Fitting a nanobody to the endoribonuclease YoeB

The surface of YoeB that this nanobody covers is a stretch of β-sheet bordered by loops and the edge of a helix, with hydrophobic side chains lying among charged ones. The target is an endoribonuclease from Actinomycetota.

Target sequence: MRLDYADRELERKCTDERYMQRKLGAQVAKALKLRITELRYATEMADLLAGTGRWEELSGDLSGKWSARLTANWRLVVRPGEGEAHAVIVVEIVDYHRR

Starting nanobody: EVQLVESGGGLVQPGGSLRLSCAASGFTFSNHEMYWVRQAPGKGLEWVSEISSQGGYTKYADSVEGRFTISRDNAKNTLYLQMNSLRPEDTAVYYCAKLEGPRSGGGKINYSRGQGTLVTVSS

A model of the two together, with the target as the first chain:
Amino acid sequence: MRLDYADRELERKCTDERYMQRKLGAQVAKALKLRITELRYATEMADLLAGTGRWEELSGDLSGKWSARLTANWRLVVRPGEGEAHAVIVVEIVDYHRR
Amino acid sequence: EVQLVESGGGLVQPGGSLRLSCAASGFTFSNHEMYWVRQAPGKGLEWVSEISSQGGYTKYADSVEGRFTISRDNAKNTLYLQMNSLRPEDTAVYYCAKLEGPRSGGGKINYSRGQGTLVTVSS
């Protein structure tokens, strides 16, 4: 799928390896690169369920968003792009502690 | 602890305007996409709007598009909803929300939301 980004900060975190490692640390950056590769090779969102990224569709009022595990509490959150092109938009890369 | 505190609700005539605010603390506000949701009397929660972490993308429910504007000030850790051309059907408790991590067991992401602010649109 084609990747788009909700903000320039998210784009920089996903495309600039030096920035990615500085902002996320080496472990999260390594996992993020794997999840990005999975997104690029997938033809549609359902293809992600066959992978090891623990991709899941979020339920409730957040329908249409998907998350992947980066570490225990770190998540990558995306949504499918609108229209017929198979695109995906990165919307969050955060540490989801119970804070 | 994550805290979201909504304010700015009140009683307003149809066609009027209100600006809601949400003060956020206990997390890195500028890393999170933020949401407004609402609950009308006797109804379930309805998604109203979302804004990306840096404000580059916004989206609205069809029922409010063109009338409501979501915005944020990351320096002040504050989310806003400007509501114009209010209608009686906009009457609800309004909540700001963010995604939160799993609490236990399931590993699924949920909402975190505040206590809400009441908006009443009536003649």

Every structure and every effect on binding described here comes from computation, and none has been measured. Residues are numbered sequentially along each chain, without an antibody numbering scheme. Each candidate is made from, and compared with, the best design so far, called the parent.

The first candidate carries Arg103Trp in CDR3, the nanobody's third binding loop, where the arginine has no lasting contact with the target. The mutation is predicted to impair binding. The variant cannot be placed reliably on YoeB, and there is no lost arginine contact to explain the result.

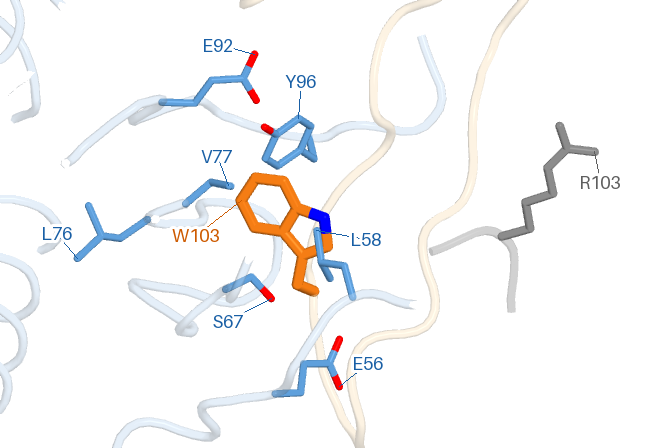
Arg103Trp laid onto the parent's pose, with the old side chain in gray, the new one in orange, and target residues including Leu58, Val77 and Tyr96 in blue. Throughout, dashed lines are the polar contacts of just the one model drawn; the description keeps to bonds found in a majority of the models.

Gly101Phe adds an aromatic ring to CDR3 where glycine only grazes target Tyr96 and His97. Predicted affinity is essentially unchanged, and the parent is kept. Phe101 packs against target Arg75, Val77 and Tyr96, and the backbone of binder Pro102 hydrogen-bonds to that tyrosine. However, binder Ile109 loses its contacts with Arg75 and Tyr96, and binder Leu99 also leaves Tyr96. The ring seems to trade one set of contacts for another.

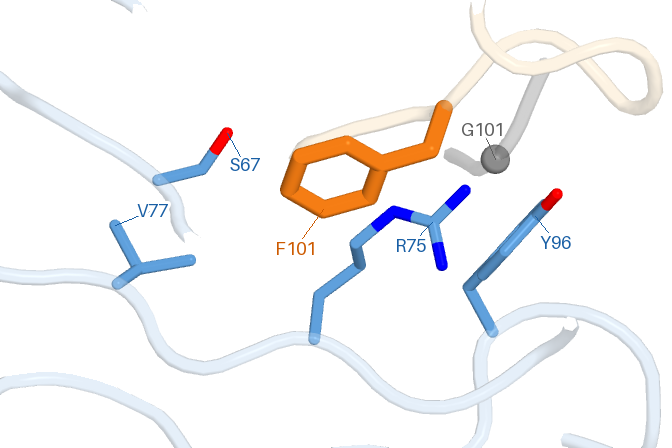
Gly101Phe beside target Ser67, Arg75, Val77 and Tyr96.

In CDR2, Lys59Phe replaces a lysine that forms a salt bridge with target Glu82. This is expected to reduce affinity. No dependable pose emerges, but a phenyl ring cannot pair with a carboxylate, so the missing charge is a plausible cause.

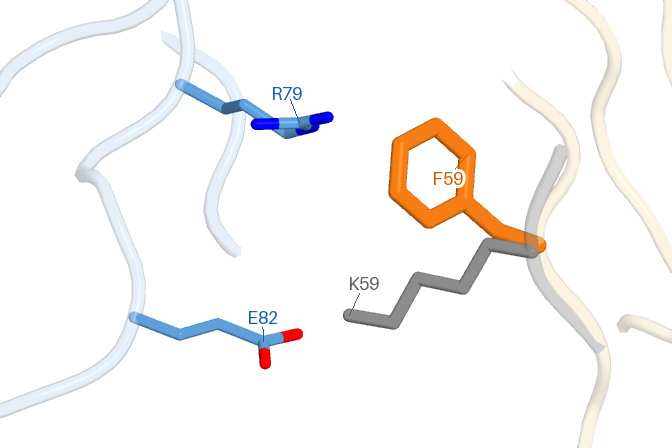
Lys59Phe laid onto the parent's pose near target Arg79 and Glu82.

The next candidate combines Gln54Ser in CDR2 with Gly101Phe. Gln54 rests against target Asp7 and hydrogen-bonds to it through the backbone, while Gly101 skims target Tyr96 and His97. The pair is predicted to impair binding, and its contacts are uncertain. Since Gly101Phe alone is neutral, suspicion falls on the serine, either by itself or in combination with the ring.

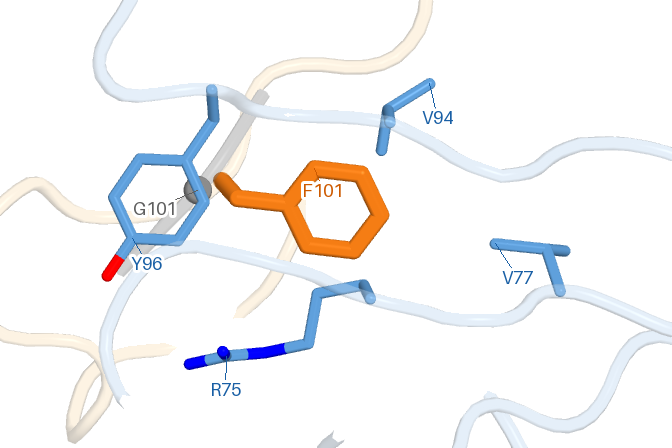
Gly101Phe in the double mutant, with target Arg75, Val77, Val94 and Tyr96.

His32Ile in CDR1 comes together with Glu100Ile in CDR3. The histidine lies against target Val94 and Tyr96, whereas the glutamate hardly reaches Tyr96. Together the mutations are expected to reduce affinity. The model gives no trustworthy arrangement. Isoleucine may fit beside the tyrosine less well than a flat histidine ring does, but the two effects cannot be separated.

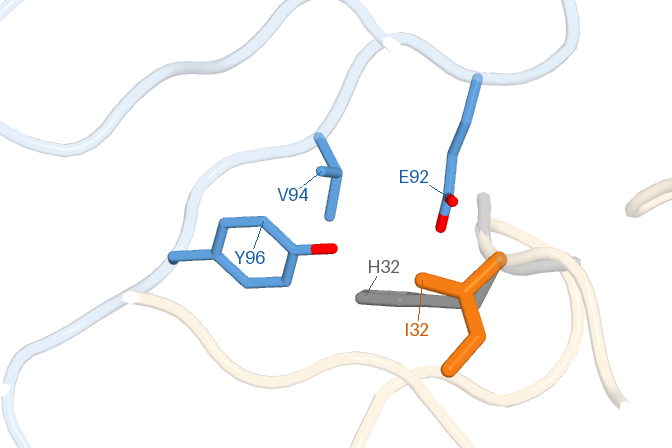
His32Ile with target Glu92, Val94 and Tyr96.

Ile109Val trims one carbon from a CDR3 side chain that packs against target Leu58, Arg75 and Tyr96. The change is predicted to impair binding. With the pose unresolved, one can only infer that valine covers this patch less fully, and that binder Gly101 has no side chain to make up the difference.

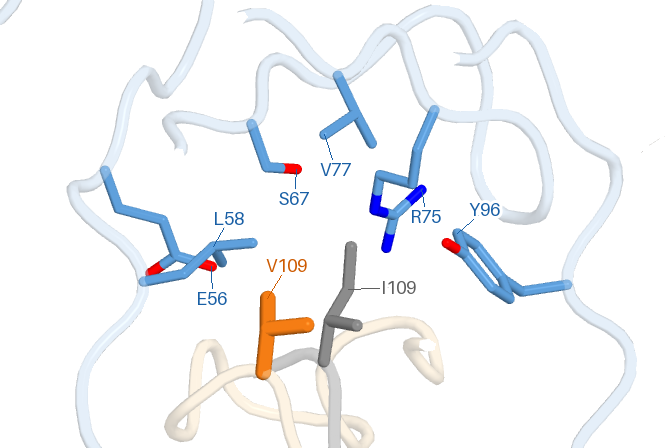
Ile109Val among target residues including Leu58, Arg75, Val77 and Tyr96.

Gln54Asp changes the CDR2 glutamine that contacts target Asp7 by packing and a backbone hydrogen bond. It is expected to reduce affinity. The new contacts are unknown, although repulsion between neighboring aspartates is a reasonable guess. Loss of the glutamine's packing would also fit the earlier serine variant.

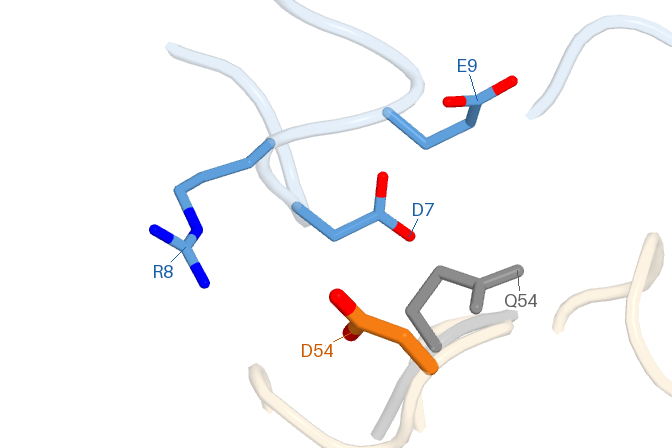
Gln54Asp next to target Asp7, Arg8 and Glu9.

Another candidate pairs Ser53Glu in CDR2 with Tyr111Arg in CDR3. Ser53 hydrogen-bonds to target Asp7 through both side chain and backbone, and Tyr111 sits against target Asp61 and Leu62. The combination is predicted to impair binding, and it yields no reliable complex. Either an acid beside Asp7 or the removal of a ring from Leu62 could be responsible.

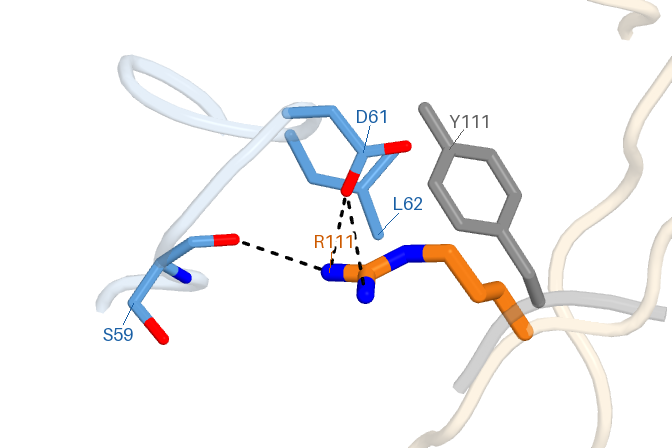
Tyr111Arg with target Ser59, Asp61 and Leu62.

Ser104Ile puts a branched hydrophobic side chain at a CDR3 position with no consistent partner on the target. The mutation is expected to reduce affinity. The variant's placement is uncertain, and the contacts offer no explanation.

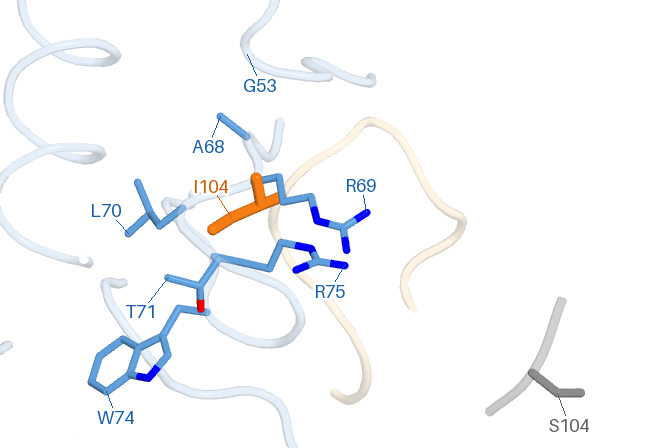
Ser104Ile laid onto the parent's pose near target Arg69, Thr71, Trp74 and Arg75.

Nearby, Pro102Leu replaces a proline that just brushes target Arg75. This is predicted to impair binding. No clear pose is available, but proline restricts the backbone, so its value here may lie in holding the shape of CDR3.

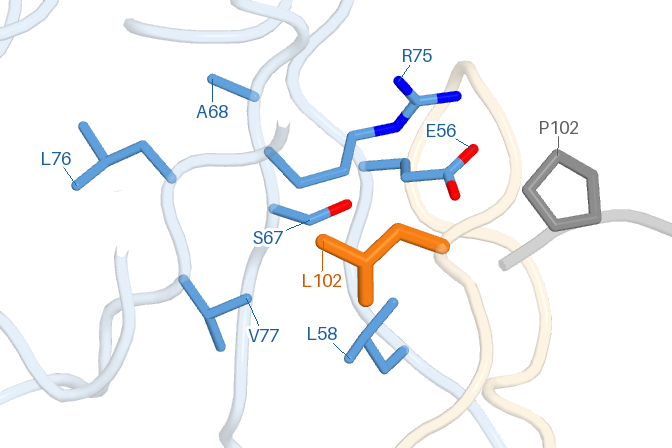
Pro102Leu laid onto the parent's pose near target Leu58, Ser67, Arg75 and Val77.

Ser53Pro exchanges the CDR2 serine that hydrogen-bonds to target Asp7 for a cyclic residue. The mutation is predicted to improve binding, and this candidate becomes the parent. Pro53 packs against Asp7 and gives up the serine's hydrogen bonds. A likely interpretation is that the ring steadies the loop in a suitable shape, which outweighs the lost polar contacts.

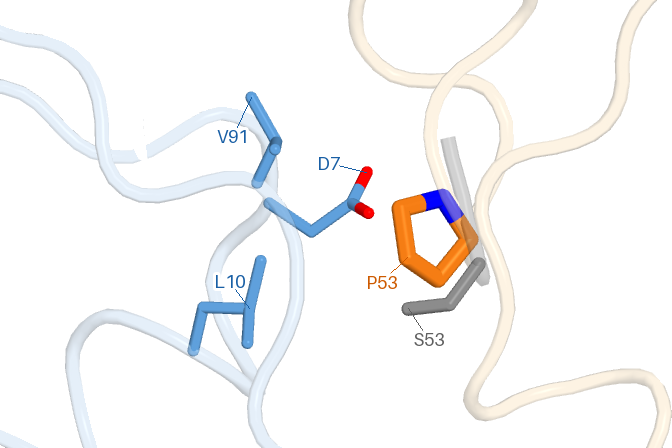
Ser53Pro with target Asp7, Leu10 and Val91.

In this new parent, Tyr57Trp enlarges a CDR2 ring that leans on target Arg79. It is expected to reduce affinity sharply. The variant cannot be positioned with confidence; the indole may be too bulky for the space beside the arginine.

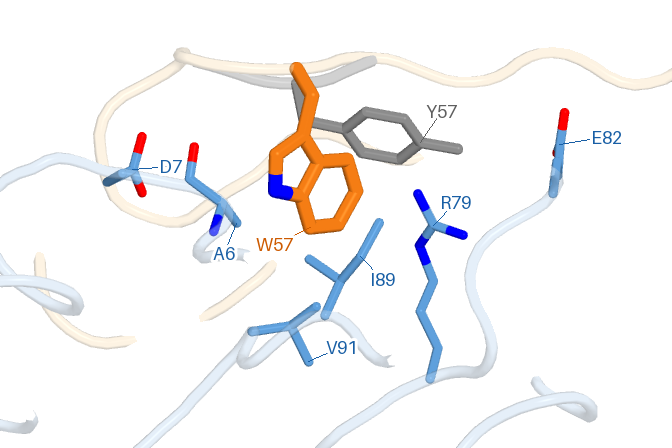
Tyr57Trp laid onto the parent's pose near target Ala6, Asp7, Arg79 and Glu82.

Tyr57Ser removes that same ring from target Arg79 and leaves a short polar side chain. It is expected to enhance affinity, and it joins Pro53 in the parent. Ser57 packs against target Ala6, and their backbones share a hydrogen bond. Target Arg79 now forms a salt bridge with binder Glu50 and also touches binder Lys59, despite their like charges. A small residue appears to let CDR2 settle closer and free the arginine for other partners, which also fits the tryptophan result.

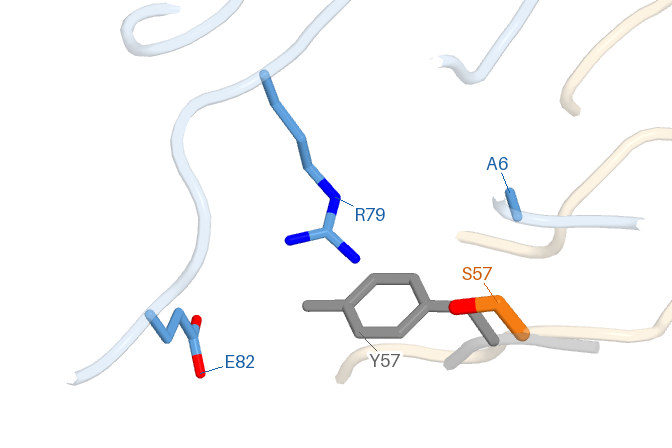
Tyr57Ser with target Ala6, Arg79 and Glu82.

Gly101Phe is next combined with Ile109Gly. In the parent, Gly101 makes only glancing contact with target Tyr96, while Ile109 covers target Leu58, Arg75 and Tyr96. The pair is predicted to improve binding, and both mutations are carried forward. Phe101 now lies against target Leu58, Ser67, Arg75, Val77 and Tyr96, Gly109 scarcely meets the target, and binder Arg103 gains contact with target His97.

The earlier candidates suggest that positions 101 and 109 compete for one patch. Shortening the isoleucine alone would leave it underfilled, and adding the ring alone displaces the isoleucine, whereas the paired change may give the ring room. This remains an inference, since Ile109Gly is not tested alone and CDR2 has changed in the meantime.

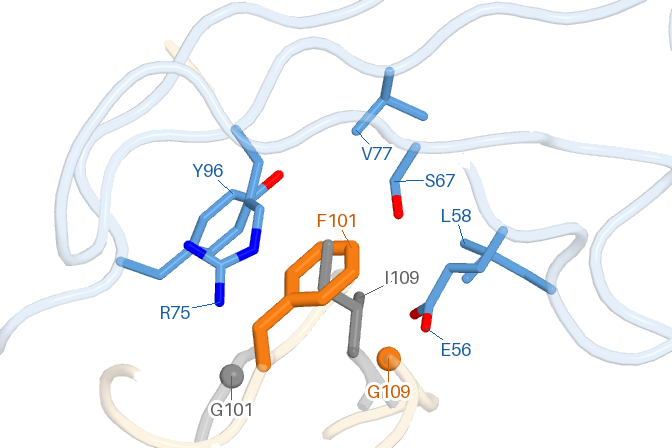
Gly101Phe and Ile109Gly with target Glu56, Leu58, Ser67, Arg75, Val77 and Tyr96.

Pro53Gln alters the CDR2 proline, which in the current parent rests on target Leu10. The mutation is expected to reduce affinity. Gln53 keeps the Leu10 contact and forms hydrogen bonds with target Asp7 and the backbone of target Val91, while binder Tyr111 loses its packing on target Asp61. As with serine, hydrogen bonds at this position seem to be worth less than proline's rigidity.

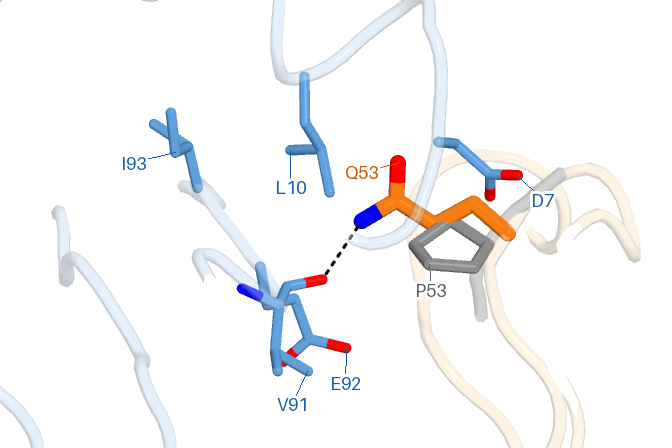
Pro53Gln with target Asp7, Leu10, Val91, Glu92 and Ile93.

Glu50Tyr in CDR2 is paired with Gly105Trp in CDR3. Glu50 forms salt bridges with target Lys65 and Arg79 and a hydrogen bond with target Ser63, and Gly105 lightly touches target Arg69. This candidate is predicted to impair binding severely, and its geometry is unresolved. Removing the acid from two basic partners is a plausible cost, but the bulky tryptophan may contribute too.

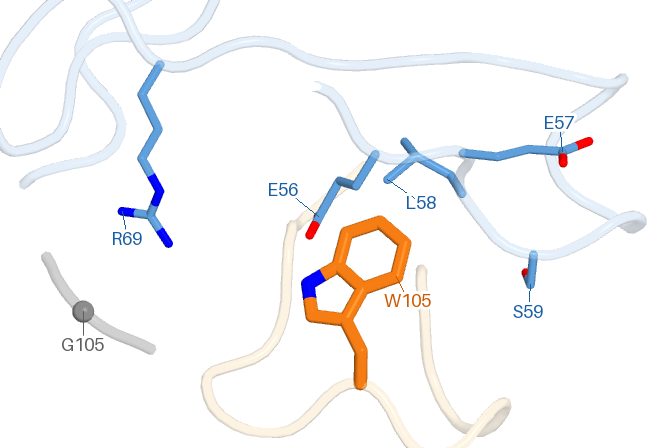
Gly105Trp laid onto the parent's pose near target Glu56, Glu57, Leu58 and Arg69.

Ser52His replaces a CDR2 serine that sits against target Ala6 and hydrogen-bonds to target Asp7. It is expected to reduce affinity greatly. His52 still touches Ala6 and bonds to its backbone, but the bond to Asp7 is gone. Binder Gly56 also loses its backbone bond to Asp7, and binder Ser57 and Lys59 no longer pack on target Ala6 and Arg79, respectively. The larger side chain probably pushes part of the loop away.

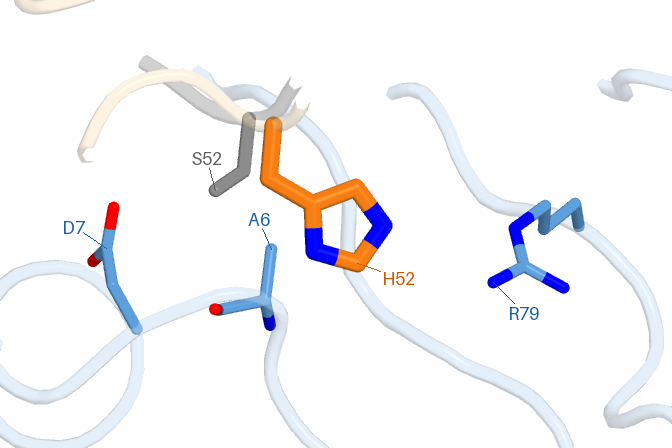
Ser52His with target Ala6, Asp7 and Arg79.

Glu33Lys reverses a charge in CDR1. The glutamate forms a salt bridge with target Lys65, packs against target Val91 and hydrogen-bonds through its backbone to target Glu92. The reversal is predicted to impair binding severely. No credible pose results, but turning attraction to Lys65 into repulsion is the likely cause.

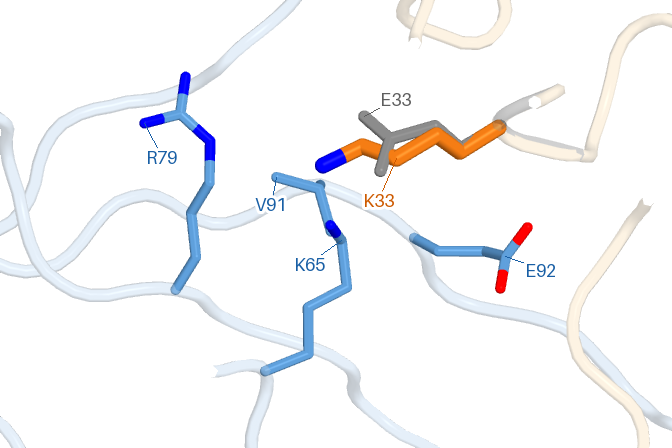
Glu33Lys laid onto the parent's pose near target Lys65, Arg79, Val91 and Glu92.

The best design carries Ser53Pro, Tyr57Ser, Gly101Phe and Ile109Gly. It is predicted to bind far better than the starting nanobody, and its interface is modelled with confidence.

Final sequence: EVQLVESGGGLVQPGGSLRLSCAASGFTFSNHEMYWVRQAPGKGLEWVSEISPQGGSTKYADSVEGRFTISRDNAKNTLYLQMNSLRPEDTAVYYCAKLEFPRSGGGKGNYSRGQGTLVTVSS

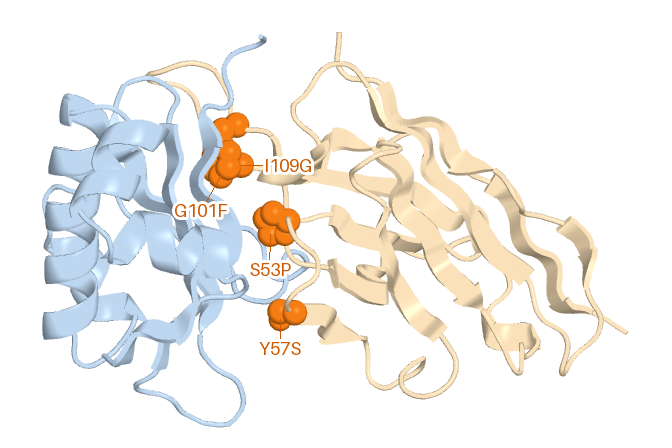
The whole final complex, with YoeB in pale blue, the nanobody in pale orange, and the side chains that differ from the start as orange spheres.

Against this face of YoeB, the predictions favor a binder that fills the patch around target Leu58, Val77 and Tyr96 without crowding it. Binder Phe101 does so when paired with Gly109, and binder Leu99, His32 and Tyr111 extend the packing to target Leu62 and Val94. The predictions also favor matched charges, with acids at binder positions 33 and 50 facing the basic area of target Lys65 and Arg79, and a lysine at binder position 59 facing target Glu82. Along target Ala6 and Asp7, they favor a compact CDR2 with small serines at 52 and 57, proline at 53, and Gln54 and Gly56 offering their backbones to the aspartate.

By the same predictions, the changes to avoid are large rings at binder positions 52 and 57, an acid at 54, a positive charge at 33, and loss of the proline at 53 or 102. Bulky hydrophobic replacements at 103 and 104 are disfavored too, at least in the starting CDR3, even though the original residues there make no steady contact with the target.